# Designing a nanobody against a YgiT-type zinc finger protein

The target, an archaeal YgiT-type zinc finger protein or possibly one domain of it: MCMFCKGNVVRKRVKYELVGEVLGIFPVEVCVKCNERFYTKETSMLIEKVARKKGLWDLKSKTKVSRVGNSLAVRFNKKLVEFLGLNKGEEFSIFPESKDRIVISRNR

The starting nanobody: QVQLQESGGGLVQAGGSLRLSCAGSGRTSGIYIMAWFRQAPGKEREFVSSINWRTGREVYRDSVKGRFTIARDNAANAVYLQMNSLKPEDTAVYYCAAYDEEYKYAYWGQGTQVTVSS

The target site spans loop residues Met1, Met3, Phe4, Lys6 and Thr40, strand residues Tyr16, Glu29, Arg37, Phe38 and Tyr39, and helical residues Lys41, Ser44 and Ile47. Numbering runs sequentially along each chain, without an antibody scheme. Every structure here is predicted, and every outcome reflects a computed score for the interface rather than a measurement.

## The binding loops

We begin with a working design that has no reliable placement on the target. What happens if its Glu58 goes to Tyr in CDR2, with Tyr99 to Glu and Tyr103 to Gly in CDR3? The design is inferior by the score. Neither version docks convincingly, so contacts cannot explain why.

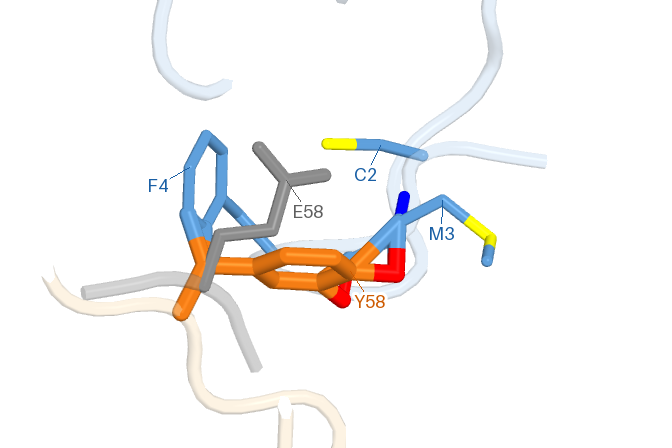
Glu58 to Tyr near target Cys2, Met3 and Phe4, with the old binder overlaid on the new pose, the old side chain gray, the new orange and the target blue. Throughout, dashed lines are the polar contacts of just the one model drawn; some don't hold up in repeat predictions, and the text doesn't count them.

How about Gly30 to Ser in CDR1 and Glu101 to Ser in CDR3? The score is essentially unchanged. The placement stays uncertain, and neither serine is kept.

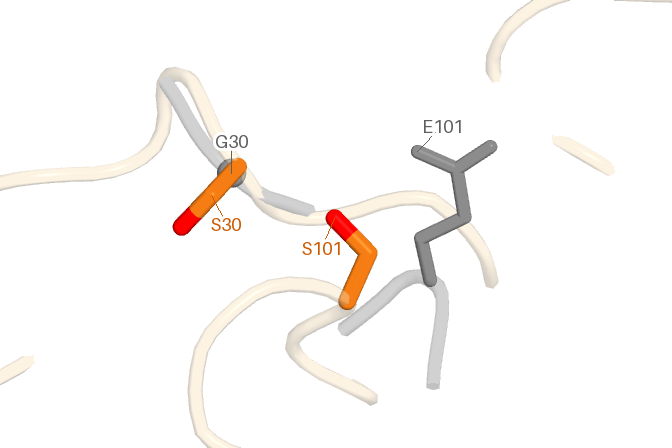
Gly30 to Ser and Glu101 to Ser, with the old binder overlaid on the new pose.

Suppose we take Arg57 to Tyr in CDR2 and Tyr99 to Asp? The modelled interaction gets weaker. The pair shifts the binder's charge toward negative, but without a settled pose the cause is unknown.

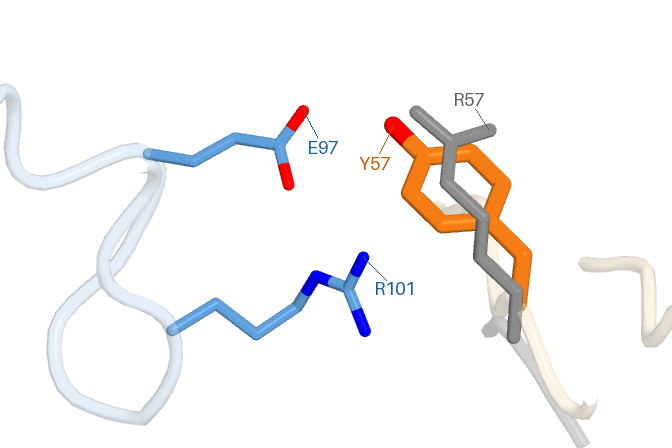
Arg57 to Tyr near target Glu97 and Arg101, with the old binder overlaid on the new pose.

What of two rings in CDR2, Arg57 to His and Glu58 to Trp? They make little difference to the score. There is still no dependable interface, and the starting sequence remains the working design.

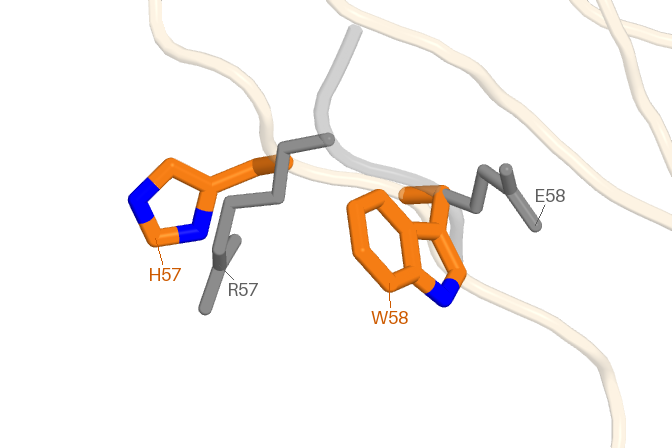
Arg57 to His and Glu58 to Trp, with the old binder overlaid on the new pose.

## Around CDR2

What does one extra carbon do, with Val59 to Leu? The modelled interaction gets far stronger. A credible pose appears, with Leu59 resting against target Phe38 and Thr40. Leucine reaches farther than valine, which plausibly lets it cover the aromatic ring and the threonine's methyl group. This becomes the working design.

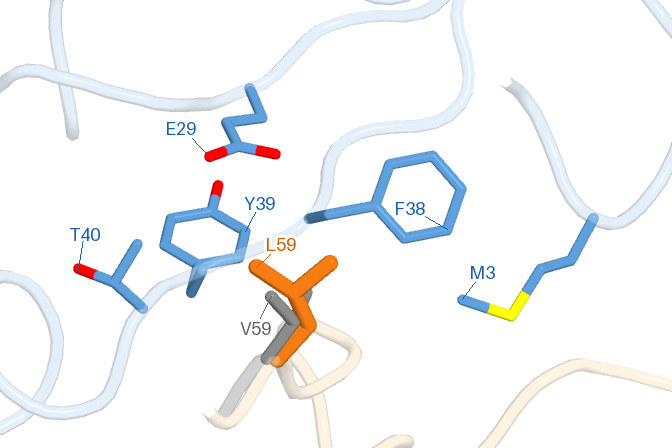
Val59 to Leu among target Met3, Glu29, Phe38, Tyr39 and Thr40.

And if we go larger, Leu59 to Trp? This design is far inferior by the score. The fit against Phe38 and Thr40 gives way to an uncertain pose, perhaps because the rigid double ring needs more room than leucine does.

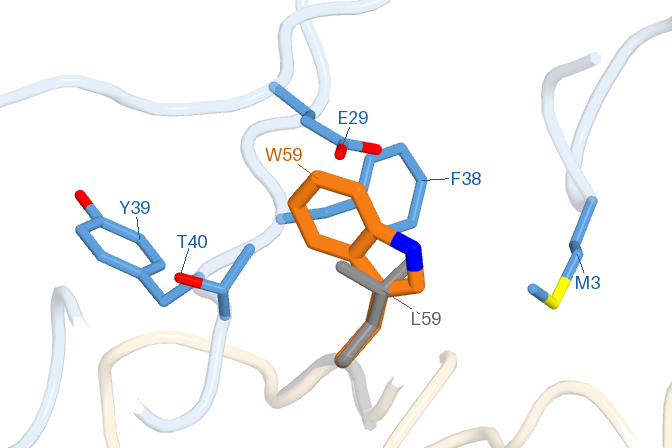
Leu59 to Trp, overlaid on the earlier pose near target Phe38 and Thr40.

What follows from Arg57 to Asn? The score hardly moves. Arg57 forms a salt bridge with target Glu29, whereas the short, neutral asparagine has no lasting contact and the binder sits differently. Similar scores can therefore hide different poses. We keep arginine.

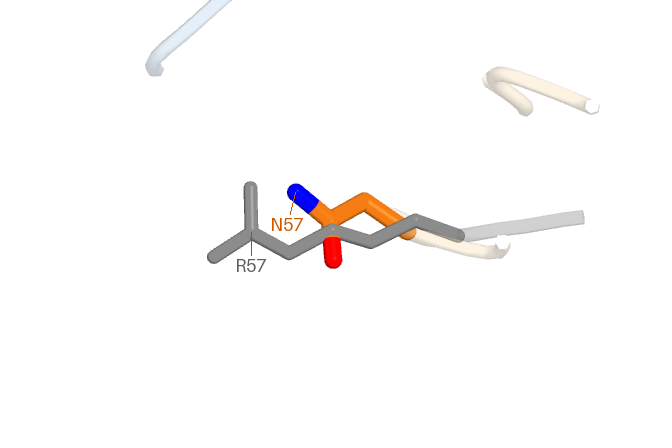
Arg57 to Asn, with the old binder overlaid on the new pose.

How do Leu59 to Tyr and Tyr103 to Leu fare together? The modelled interaction gets much weaker. In the working design, Leu59 meets target Phe38 and Thr40 while Tyr103 lies against target Met1; now no pose is dependable. Bulk at 59 is a suspect, given tryptophan, but the two mutations are not separated.

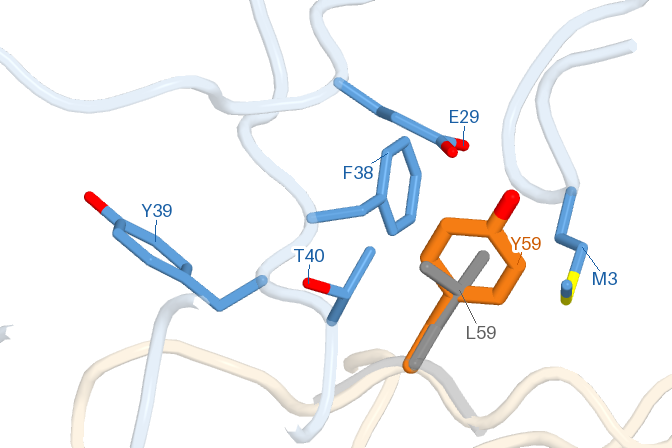
Leu59 to Tyr, overlaid on the earlier pose near target Phe38 and Thr40.

What about Arg57 to Lys? The design is roughly level by the score. Lysine, also long and positive, preserves the salt bridge to target Glu29. With nothing gained, Arg57 stays.

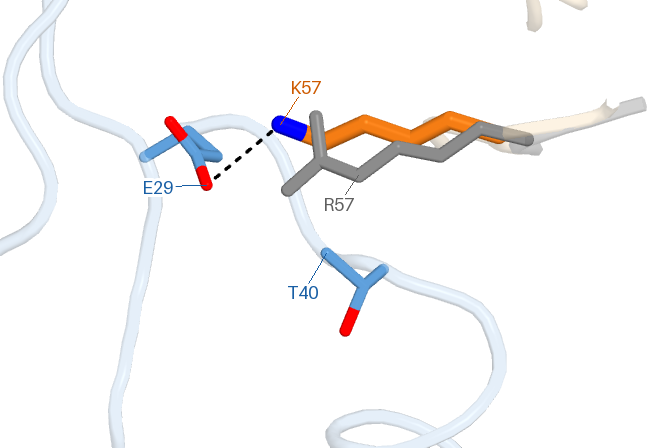
Arg57 to Lys beside target Glu29 and Thr40.

Now what if Arg57 goes to Glu, along with Ser50 to Leu in CDR2? The result is far inferior by the score, and the pose becomes unreliable. Glutamate could repel target Glu29, arginine's partner, while leucine could crowd target Met3, which the small Ser50 touches. Either or both may be responsible.

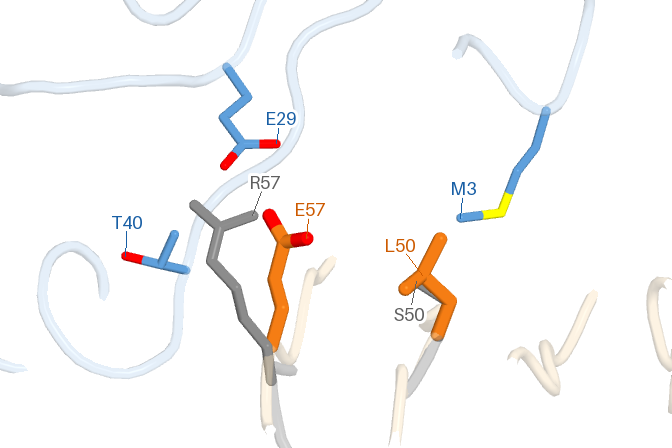
Ser50 to Leu and Arg57 to Glu, overlaid on the earlier pose near target Met3, Glu29 and Thr40.

## CDR3 and the neighboring loops

What comes of Tyr99 to Arg in CDR3? The modelled interaction weakens sharply, and the binder loses its defined placement. Tyr99 only grazes target Met3, so that contact hardly explains the loss. Perhaps the ring supports its own loop, or a positive charge sits poorly near target Lys6.

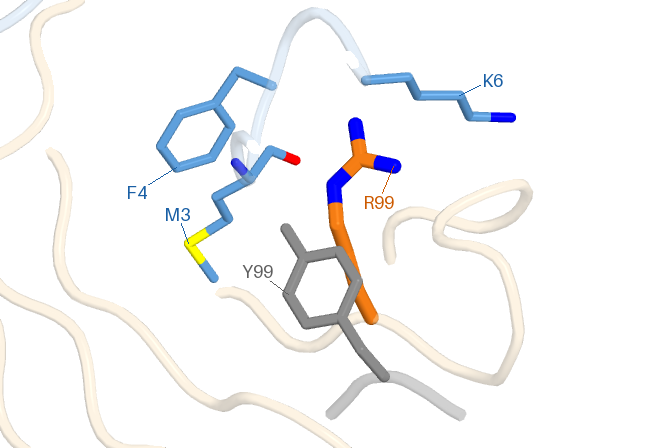
Tyr99 to Arg near target Met3, Phe4 and Lys6.

Where do Glu58 to Trp and Leu59 to Met take us? To a design far inferior by the score. Glu58 had rested on target Lys41 and Leu59 on Phe38 and Thr40, but no trustworthy pose remains. Methionine is nonpolar yet lacks leucine's branch; whether that or the bulky tryptophan matters is unresolved.

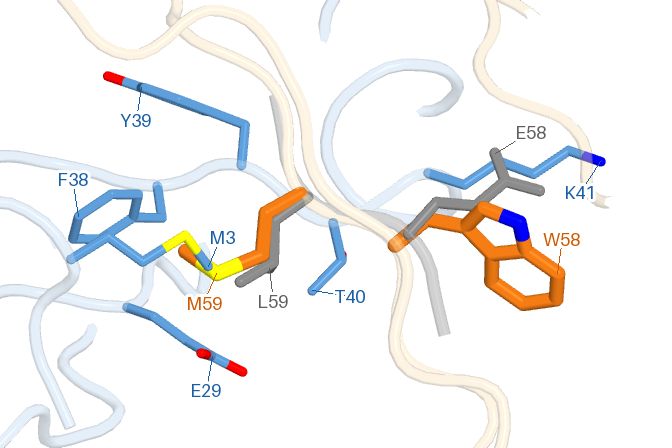
Glu58 to Trp and Leu59 to Met, overlaid on the earlier pose near target Phe38, Thr40 and Lys41.

What happens with Ile33 to Asp in CDR1, Leu59 to Val, and Lys104 to Arg in CDR3? The modelled interaction gets far weaker, and the pose is again uncertain. Restoring valine undoes the earlier gain's only mutation and might suffice to explain this. Aspartate also puts charge where Ile33 met the nonpolar target Met3, while Lys104 had no regular partner.

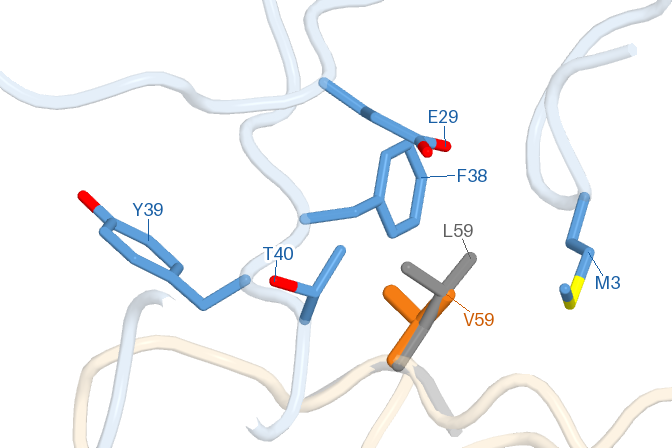
Leu59 to Val, overlaid on the earlier pose near target Phe38 and Thr40.

And Ile33 to His, with Tyr103 to Leu and Ala106 to Asp in CDR3? This design is superior by the score. His33 keeps isoleucine's contact with target Met3. Leu103 touches Met1, as tyrosine did, adds Met3, and makes a backbone hydrogen bond to target Lys6. Position 106 has no persistent contact before or after, and binder Phe47 loses Met3. A better fit around the methionines may help, though no single mutation can be credited. All three enter the working design.

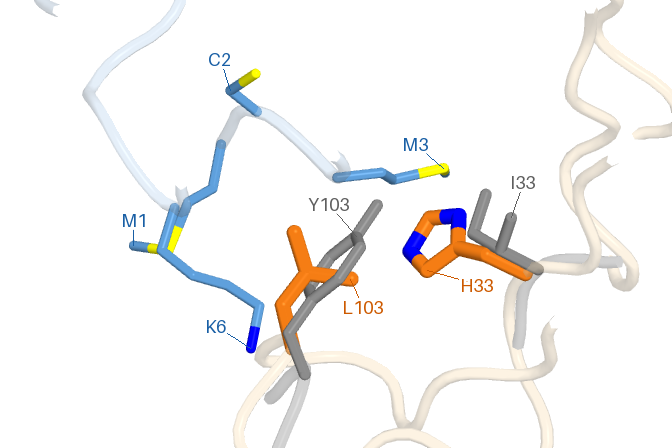
Ile33 to His and Tyr103 to Leu near target Met1, Cys2, Met3 and Lys6.

What is the effect of Trp53 to Leu in CDR2 and Tyr105 to Lys in CDR3? The modelled interaction gets stronger. Neither position holds a target contact before or after, so the effect seems indirect. Elsewhere, binder His33 gains target Met1, and binder Ala35 and Phe47 pick up Met3. Meanwhile binder Ser50 loses Met3, Tyr60 loses Lys41, and Leu103 loses Met1. Both mutations are carried forward.

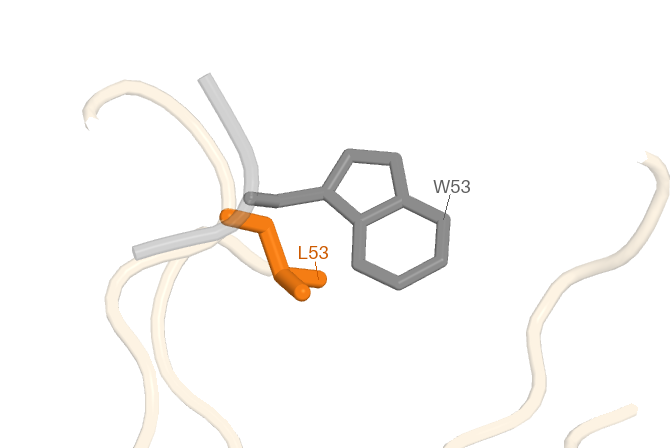
Trp53 to Leu, with no target residue close enough to draw.

## Facing the target's strands and N-terminus

What does Leu59 to Glu do? It makes the design far inferior by the score, with no settled pose. Leucine here lies against target Glu29, Phe38 and Thr40. A carboxylate would probably be partly buried next to another negative charge, a costly arrangement.

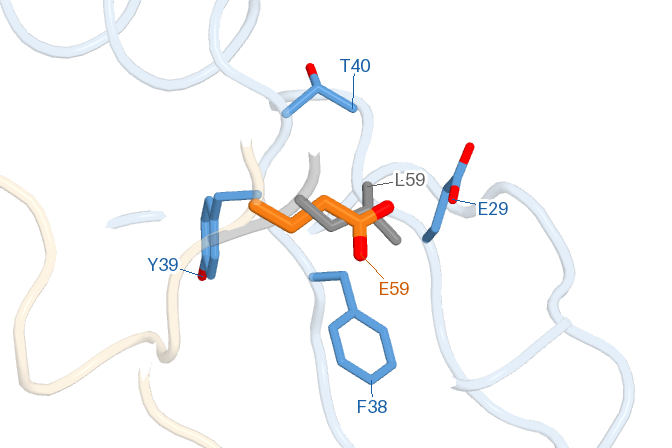
Leu59 to Glu beside target Glu29, Phe38, Tyr39 and Thr40.

How does the binder respond to Ala35 to Phe in CDR1, with Ser50 to Thr and Glu58 to Ser? The modelled interaction gets much weaker, and the placement becomes doubtful. Ala35 sits against target Met3 and Ser50 brushes it, so enlarging both may take up the methionine's space. Glu58 only skims target Tyr39, Thr40 and Lys41. The individual effects remain unknown.

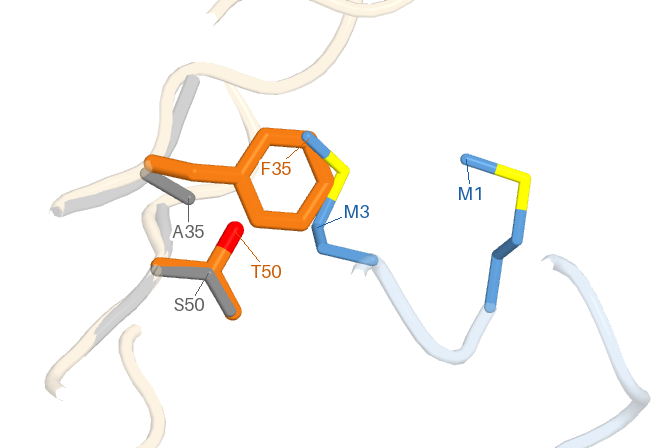
Ala35 to Phe and Ser50 to Thr, overlaid on the earlier pose near target Met1 and Met3.

## What the target wants

The best design carries Ile33 to His, Trp53 to Leu, Val59 to Leu, Tyr103 to Leu, Tyr105 to Lys and Ala106 to Asp. It is far superior to the start by the score, though its predicted interface is only moderately certain.

Its sequence: QVQLQESGGGLVQAGGSLRLSCAGSGRTSGIYHMAWFRQAPGKEREFVSSINLRTGRELYRDSVKGRFTIARDNAANAVYLQMNSLKPEDTAVYYCAAYDEELKKDYWGQGTQVTVSS

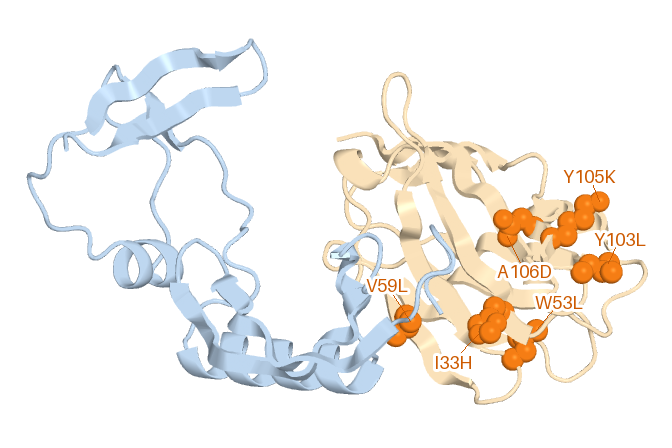
The final complex, with the target pale blue, the binder pale orange and the mutated side chains as orange spheres.

The predictions most clearly favor leucine at binder position 59, a medium-sized, branched, nonpolar side chain against target Glu29, Phe38 and Thr40. Valine, tryptophan and glutamate each do far worse there.

They also favor a snug, largely nonpolar enclosure for target Met3, made by binder His33, Ala35, Phe37, Phe47 and Tyr99. Tyr99 is best left aromatic, and arginine there is strongly disfavored. Small residues at 35 and 50 look safer, although larger ones appear only alongside other mutations.

Polar contacts complete the modelled interface. Binder Asp106 forms a salt bridge with target Lys6, and binder Arg57 with target Glu29, though lysine or even asparagine at 57 scores similarly. In the framework, Tyr60 makes a backbone hydrogen bond with target Tyr39, while Asp62 and Lys65 hydrogen-bond to target Tyr16. Overall, the predictions favor keeping these partners while avoiding added bulk at Phe38 or Met3 and negative charge facing Glu29.